The surface covered by the binder belongs to a DNA-binding transcriptional regulator of the AcrR family, from Bacillaceae. It is built from two helical stretches and a short loop. Greasy side chains dominate it, small glycines and alanines lie between them, and a few acidic residues add negative charge.

Target sequence: MRERILEATIQLLKTRGLSFTVSELTQSLGTSKRTIYQYYDSKAGLIEEIVNQLMQQIKQMEKAIIMDNTLQVGEKLRQLLVLLPTSYGLLDMRLLHDLKRNYYEQWLILDKFIKEEWGAVSDIIDEGVKEGKLRPVQTEILIDVYIGAINGIYAKNEIQTGQMSIQENLNEIVDILLFGVLSEAGKKDIEQ
Starting binder, a 64-residue minibinder: SKKEAIREAINFLSKLRAEASRKLAEAKRKNDEESQAKAQEYQELLKPVLESAQKAFEEEEKAQ

Folding the sequences together gives this model.
């Protein structure tokens, strides 16, 4: 039952965003609010569990990328940079903004985790530079440029286009950034 | 479209390059060596990234 509640909530998040109601959740499951509250103290508690599940899932995927010996460092970096936006449709930047606005305590948990995820990116960048696969670059500056580009894209796309255009722009930024920082040896590894 | 995505990336990266240039000029006026080095690292990263973006844009234009 707990897992069924969580799955139904994820589906509602995809269609209604954070404005979904517990009543809509009960209708989807064919159950009562009392039954929901036996497993989760509040809507905020339910959202917190979803945030925790997401973090666990991202951490497992991050570990799988890092430990995959078939991936060259450039491809590890590509996969790590796109990991968050390709994991869930509910992780677009507009939904994160709503989370910060309306569920601040849960947003703090996610924000801390995202900042720690840059550690894995930093480790892969450092490895790539040491191996001669990336041009010498300060990791913090590469991350600042990446974040800056994404923030700019989100500001434009809120005015002009939908979520699908945001995803395309994100993928293009990652590709552009990657090929701008790869050494010639690193480019050959990817273009085999 | 993919062409529009590349153009938007170029626009935002160009703005970041302009900001790095302004910060470099300010750091030089203040004789702030640490800020100079940081602004130069931004420029050194952004130059090949913008070249990559321009090349990607040109390739997309050819793919009618």
């Amino acid at each position: 039952m707990r897992e069924r509640i969580l799955e139904a909530t994820i589906q509602l998040l995809k269609t209604r965003g954070l404005s979904f109601t517990v009543s809509e959740l009960t209708q989807s499951l064919g159950t009562s609010k009392r039954t929901i509250y036996q497993y989760y103290d509040s809507k905020a508690g339910l959202i917190e569990e979803i945030v925790n599940q997401l973090m666990q899932q991202i951490k497992q995927m991050e570990k799988a990328i890092i430990m995959d010996n078939t991936l060259q460092v450039g491809e590890k970096l590509r996969q790590l940079l796109v990991l968050l936006p390709t994991s869930y449709g509910l992780l677009d930047m507009r939904l994160l903004h709503d989370l910060k606005r309306n569920y601040y305590e849960q947003w703090l948990i996610l924000d801390k985790f995202i900042k720690e995820e840059w550690g894995a990116v930093s480790d892969i960048i450092d490895e790539g530079v040491k191996e001669g696969k990336l041009r010498p670059v300060q990791t913090e500056i590469l991350i600042d440029v990446y974040i800056g580009a994404i923030n700019g894209i989100y500001a434009k796309n809120e005015i002009q286009t939908g979520q699908m255009s945001i995803q395309e722009n994100l993928n293009e930024i990652v590709d552009i950034l990657l090929f701008g920082v790869l050494s010639e040896a690193g480019k050959k590894d990817i273009e085999q | 479209s993919k062409k529009e995505a590349i153009r938007e990336a170029i626009n935002f990266l160009s703005k970041l390059r302009a900001e790095a240039s302004r910060k470099l000029a300010e750091a030089k006026r203040k004789n702030d060596e640490e800020s100079q080095a940081k602004a130069q690292e931004y420029q050194e990263l952004l130059k090949p990234v913008l070249e990559s973006a321009q090349k990607a844009f040109e390739e997309e234009e050819k793919a009618q």

On the target, the loop runs from Arg135 to Gln138, one helical stretch from Ile141 to Ile153, and the other from Glu168 to Val181. The acids include Asp144, Glu172 and Asp175. Structures and outcomes alike are computed, not measured: each change in binding reflects how a structure prediction model rates that variant's interface. Whether any of these designs really binds is unknown.

The first baseline is the starting binder. The model does not settle on a placement for it, so its contacts cannot be read.

Q: What happens to affinity for the target when E41A and A53L are introduced together into the binder?

A: Predicted affinity falls. Both positions are on the binder's second helix. One replacement removes a negative charge, and the other enlarges a small greasy side chain. Neither the baseline nor the mutant has a dependable pose, so the contacts don't explain the drop, and the pair cannot be split. The baseline stays as it is.

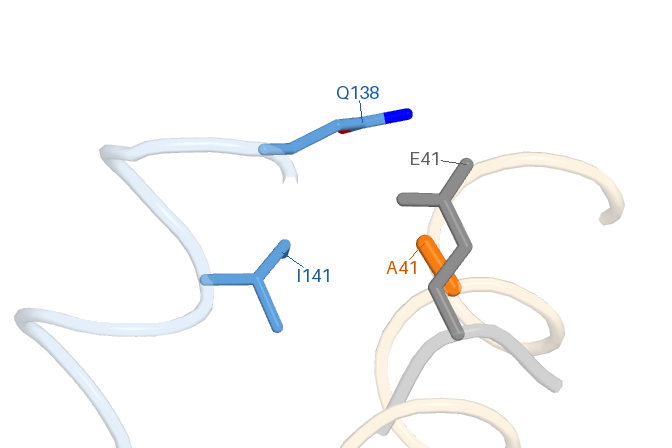
E41A in close-up, with the old side chain in gray, the new one in orange and the target's Gln138 and Ile141 in blue. Here and below, any dashes link polar atoms that lie close in one sampled model; the text goes by what most predictions agree on, which may be fewer bonds.

Q: Does K23R do anything to binding at all?

A: Yes, the model expects it to weaken it. Lys23 is on the binder's first helix, and arginine keeps its positive charge. That makes this a mild replacement on paper, and with no reliable pose before or after, the contacts offer no reason for the loss. Lys23 remains in the baseline.

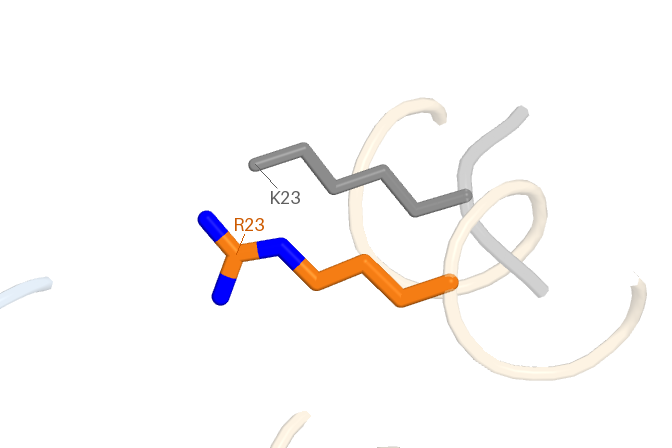
K23R in close-up, where no target residue is close enough to be drawn.

Q: Is K2M a neutral change as far as binding goes?

A: No, it's predicted to be detrimental. Position 2 is near the start of the binder's first helix. Methionine is about as long as lysine but has no charge, so the lost positive charge may matter. No trustworthy contacts exist yet to test that idea. The baseline keeps Lys2.

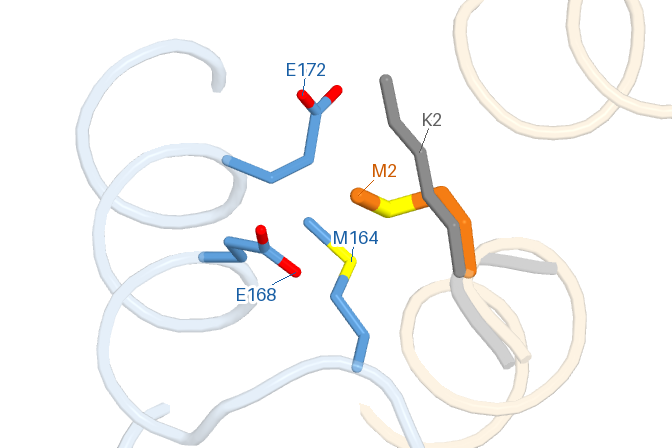
K2M in close-up, the old binder laid onto the new pose, with the target's Met164, Glu168 and Glu172.

Q: Does A53M reduce the binder's affinity for the target?

A: Yes, predicted affinity seems to decrease. Here a bulkier side chain at position 53, on the second helix, is tested alone. Methionine is greasy like alanine but much larger, so size may be the problem. The pose is still too uncertain to show what it meets. Ala53 stays.

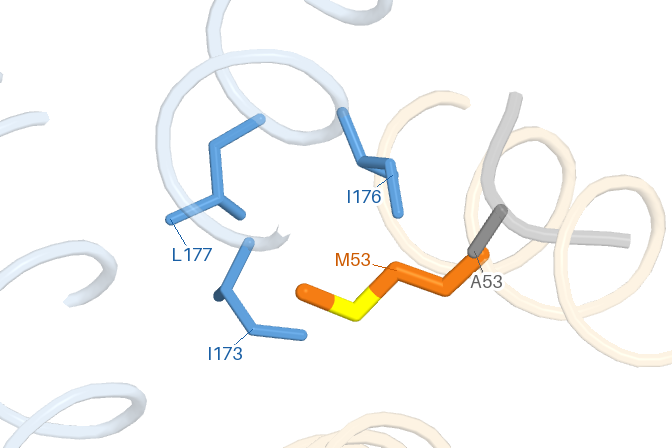
A53M in close-up, with the target's Ile173, Ile176 and Leu177.

Q: What happens to affinity for the target when A5I is introduced into the binder?

A: Predicted affinity rises, by a plain margin. Position 5 is on the first helix, and contacts can now be read there: Ile5 lies against the target's Met164 and Asn169. Isoleucine offers more greasy surface than alanine, which probably suits Met164. This mutant becomes the new baseline.

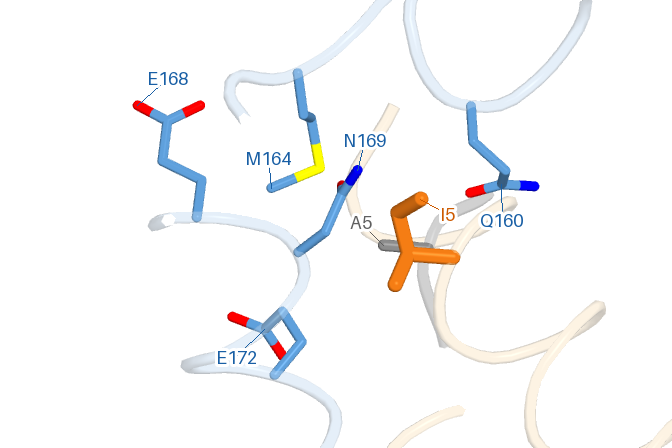
A5I in close-up, with the target's Gln160, Met164, Glu168, Asn169 and Glu172.

Q: Does the pair K2H and E8Y do anything to binding at all?

A: Yes, it weakens it greatly, according to the model. In the baseline, both residues sit on the first helix and form salt bridges: Lys2 with the target's Glu172, and Glu8 with the target's Lys156. In the mutant, the pose is no longer reliable. Histidine is mostly uncharged at neutral pH, so losing Lys2's charge may be part of the cost, but the pair doesn't show how much each replacement contributes. The baseline is unchanged.

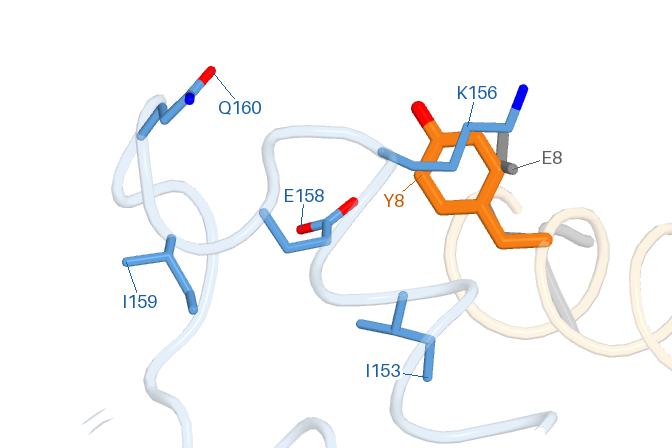
E8Y in close-up, with the target's Ile153, Lys156, Glu158, Ile159 and Gln160.

Q: Is P48W a neutral change as far as binding goes?

A: No, it's predicted to be beneficial, and by a large margin. Pro48, on the second helix, touches only the target's Gly180. Trp48 keeps that contact and adds Arg135, probably because its large aromatic side chain covers more surface. The gain comes despite two losses elsewhere: the binder's Glu41 leaves the target's Gln138, and its Val49 leaves Gly180. Trp48 joins Ile5 in the baseline.

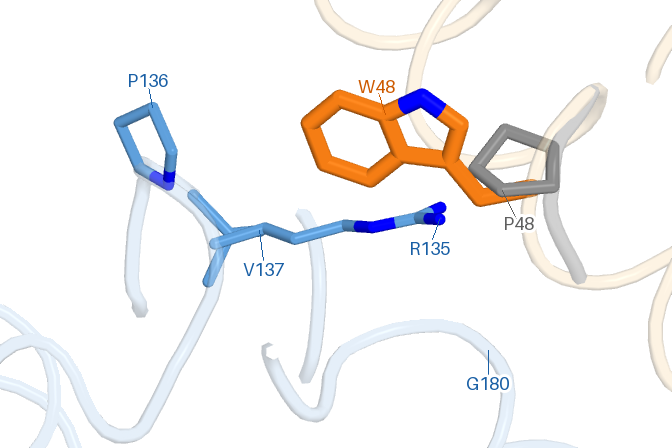
P48W in close-up, with the target's Arg135, Pro136, Val137 and Gly180.

Q: Does E4Q reduce the binder's affinity for the target?

A: No, predicted affinity seems steady. Glu4, on the first helix, makes only marginal contact with the target's Gln163, and Gln4 makes none that lasts. With so little contact to begin with, losing the charge probably matters little. The salt bridge between the binder's Lys2 and the target's Glu172 also disappears, yet the prediction barely moves. Glu4 is retained.

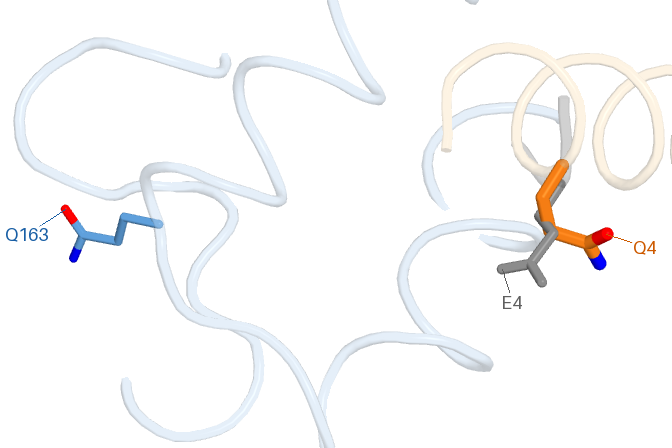
E4Q in close-up, with the target's Gln163.

Q: What happens to affinity for the target when K2Q and F12Y are introduced together into the binder?

A: Predicted affinity falls sharply. In the baseline, Lys2 rests against the target's Glu172 and forms a salt bridge with it, while Phe12, further along the same helix, touches the target's Gly148, Ala149 and Gly152. The mutant has no dependable pose. Glutamine is polar but uncharged, so it cannot replace the salt bridge, which may account for some of the loss. The share due to Tyr12 is unknown. Neither replacement is kept.

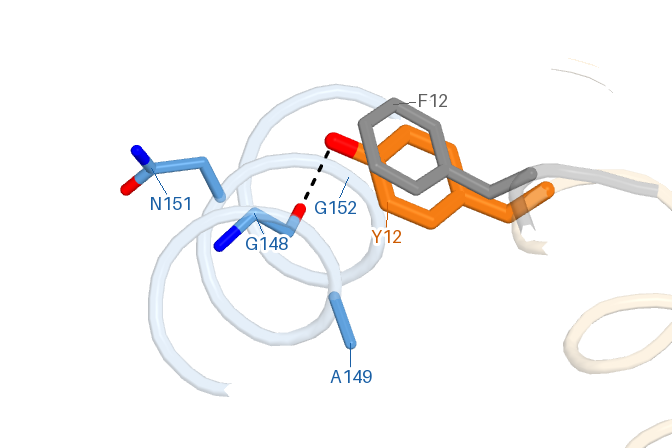
F12Y in close-up, with the target's Gly148, Ala149, Asn151 and Gly152.

Q: Does K2Y do anything to binding at all?

A: Yes, it's predicted to weaken it, and by a lot. This time position 2 changes alone. Lys2's contact and salt bridge with the target's Glu172 give way to a mutant whose pose can't be trusted. Tyrosine is large and aromatic but lacks the positive charge that suits an acidic neighbor, which is the likeliest reason for the fall. Lys2 stays in the baseline.

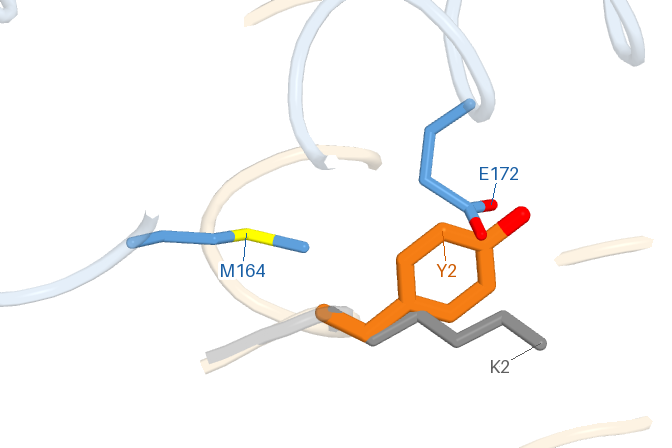
K2Y in close-up, the variant laid onto the earlier design's pose, with the target's Met164 and Glu172.

Q: Is S52V a neutral change as far as binding goes?

A: Yes, neutral by prediction. On the second helix, Ser52's side chain hydrogen-bonds to the backbone of the target's Ile176. Val52 gives that up and lies against the target's Ile176 and Phe179 instead, so greasy contact may make up for the lost hydrogen bond. Elsewhere, the binder's Lys2 loses its salt bridge with Glu172, and its Ile6 loses touch with Ile176. The baseline keeps Ser52.

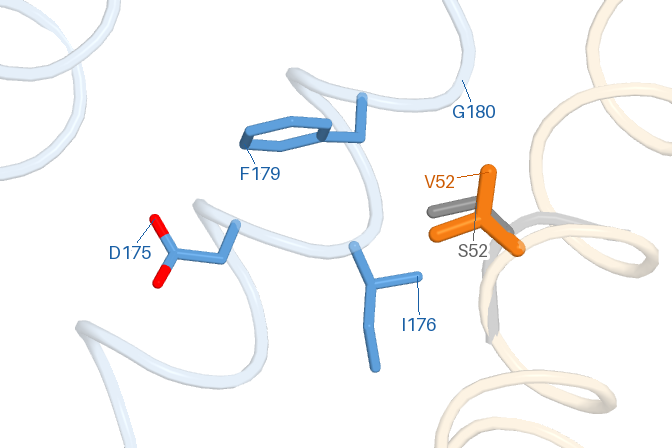
S52V in close-up, with the target's Asp175, Ile176, Phe179 and Gly180.

Q: Does E4D reduce the binder's affinity for the target?

A: No, predicted affinity seems steady. Aspartate keeps the negative charge on a shorter side chain, and the slight contact with the target's Gln163 is lost. As with glutamine at this position, there was probably too little contact for the change to matter. Glu4 stays.

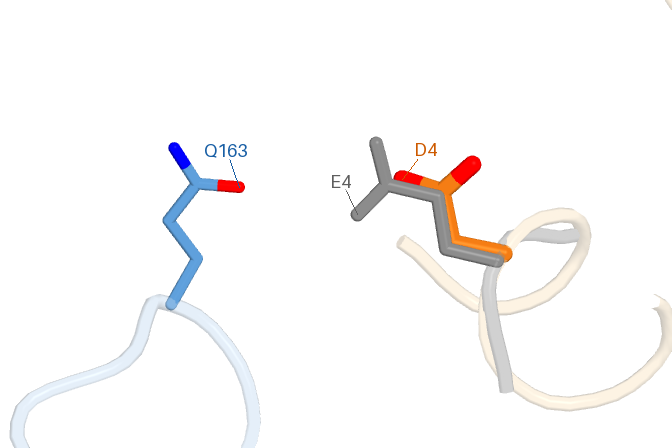
E4D in close-up, with the target's Gln163.

Q: What happens to affinity for the target when E8Y and A56R are introduced together into the binder?

A: Predicted affinity rises plainly. On the first helix, Glu8 gives up its salt bridge with the target's Lys156. Tyr8's side chain hydrogen-bonds to the backbone of the target's Ala149 and lies against Gly152, Ile153 and Ile173. On the second helix, Ala56 has no lasting contact, whereas Arg56 forms salt bridges with the target's Glu172 and Asp175 and touches Ile176. Arginine's positive charge suits those acids, but the trial can't divide the credit between the two replacements. E8Y also appeared in the poor pairing with K2H, so its effect alone remains unknown. Both replacements enter the baseline.

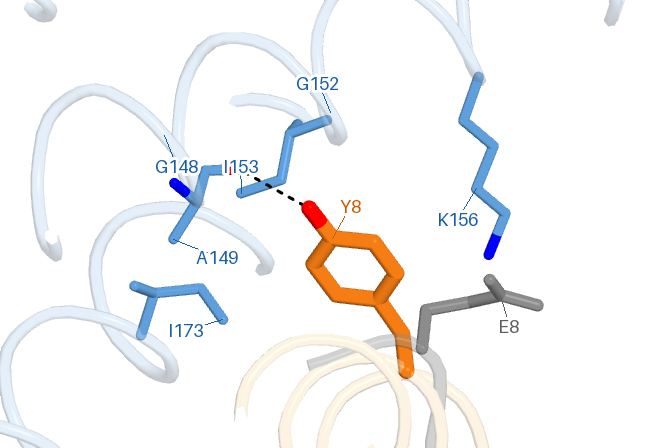
E8Y in close-up, with the target's Gly148, Ala149, Gly152, Ile153, Lys156 and Ile173.

Q: Does F12I do anything to binding at all?

A: Not really, it's neutral in the model's view. Phe12 touches the target's Gly148 and Ala149, while Ile12 touches Ala149, Gly152 and Ile153. Both side chains are greasy, which may be enough here. Nearby, the binder's Tyr8 loses its hydrogen bond to Ala149's backbone and its contact with Ile173, but reaches Lys156. Phe12 remains in the baseline.

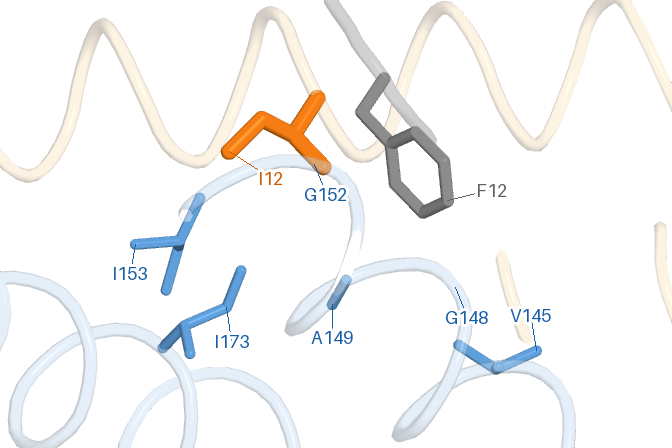
F12I in close-up, with the target's Val145, Gly148, Ala149, Gly152, Ile153 and Ile173.

Q: Are E41A and S52E, made together, a neutral change as far as binding goes?

A: Yes, neutral by prediction. Glu41 touches the target's Gln138 and Ile141, and Ala41 keeps only Gln138. Glu52 loses serine's hydrogen bond to Ile176's backbone but rests against the target's Ile176, Phe179 and Gly180. Meanwhile, the binder's Trp48 loses Gly180, and its Arg56 loses the salt bridge with Asp175. The contacts don't show why the balance comes out even. The baseline stands.

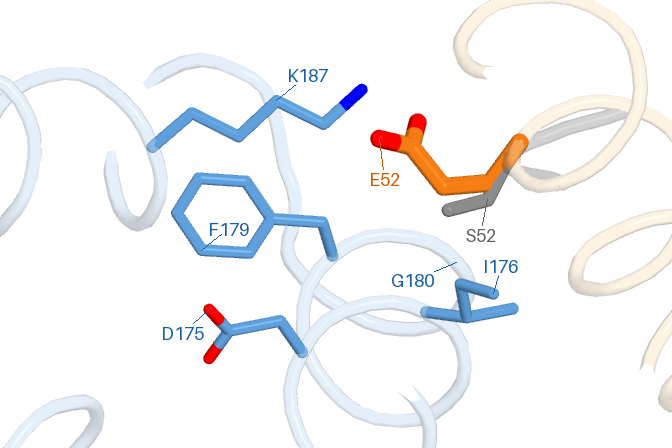
S52E in close-up, with the target's Asp175, Ile176, Phe179, Gly180 and Lys187.

Q: Does Y42L reduce the binder's affinity for the target?

A: No, predicted affinity seems steady. Tyr42, on the second helix, touches the target's Ile141 and Val145 and hydrogen-bonds to Asp144. Leu42 keeps only Ile141. The surviving greasy contact may be what counts, though the lost contacts would suggest some cost. Tyr42 stays in the baseline.

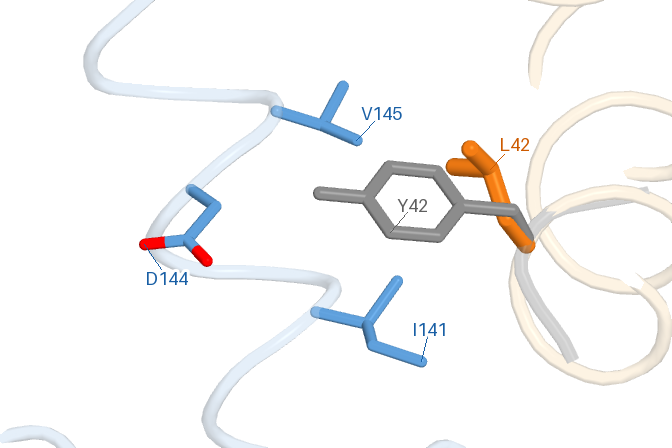
Y42L in close-up, with the target's Ile141, Asp144 and Val145.

Q: Which design is the best overall?

A: It is the baseline carrying A5I, P48W, E8Y and A56R. Its predicted interface is confident and rates far better than the start.

Final binder: SKKEIIRYAINFLSKLRAEASRKLAEAKRKNDEESQAKAQEYQELLKWVLESAQKRFEEEEKAQ

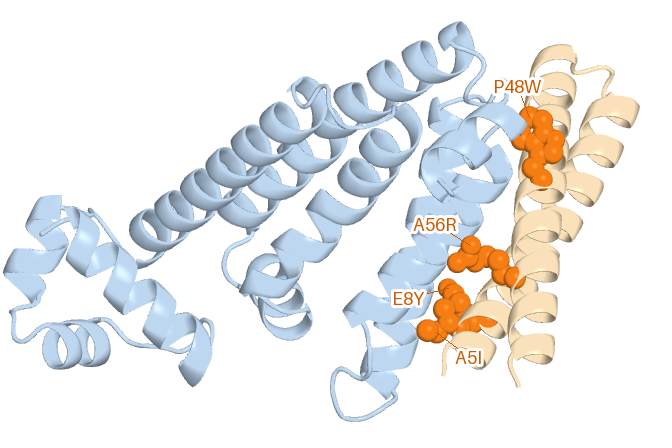
The whole final complex, with the target in pale blue, the binder in pale orange and the side chains that differ from the start as orange spheres.

Q: What does this target want from a binder?

A: The predictions favor two helices that pair greasy contact with well-placed positive charge. On the first helix, position 2 favors lysine, near the target's Glu172. All four uncharged or mostly uncharged replacements do worse, two of them when tested alone. The salt bridge itself can't be the whole story, since it sometimes disappears at no predicted cost. Position 5 favors a greasy isoleucine, and position 12 accepts phenylalanine or isoleucine, with tyrosine unresolved.

On the second helix, tryptophan at position 48 brings the largest single gain, beside Arg135 and Gly180. Leu45, never varied, lies against the target's Val137, Ile141, Leu142 and Val145, which suggests keeping a greasy residue there. Tyr8 and Arg56 are favored as a pair, and Arg56's charge suits Glu172 and Asp175.

Some positions look forgiving: 4 and 42 in single replacements, 52 with valine, and 41 and 52 when changed together. The main things to avoid are losing the positive charge at position 2 and, more tentatively, enlarging Ala53, which rests against the target's Ile176 in the final design. Methionine there does worse alone, and leucine does worse alongside E41A, though both were tried before the pose was dependable.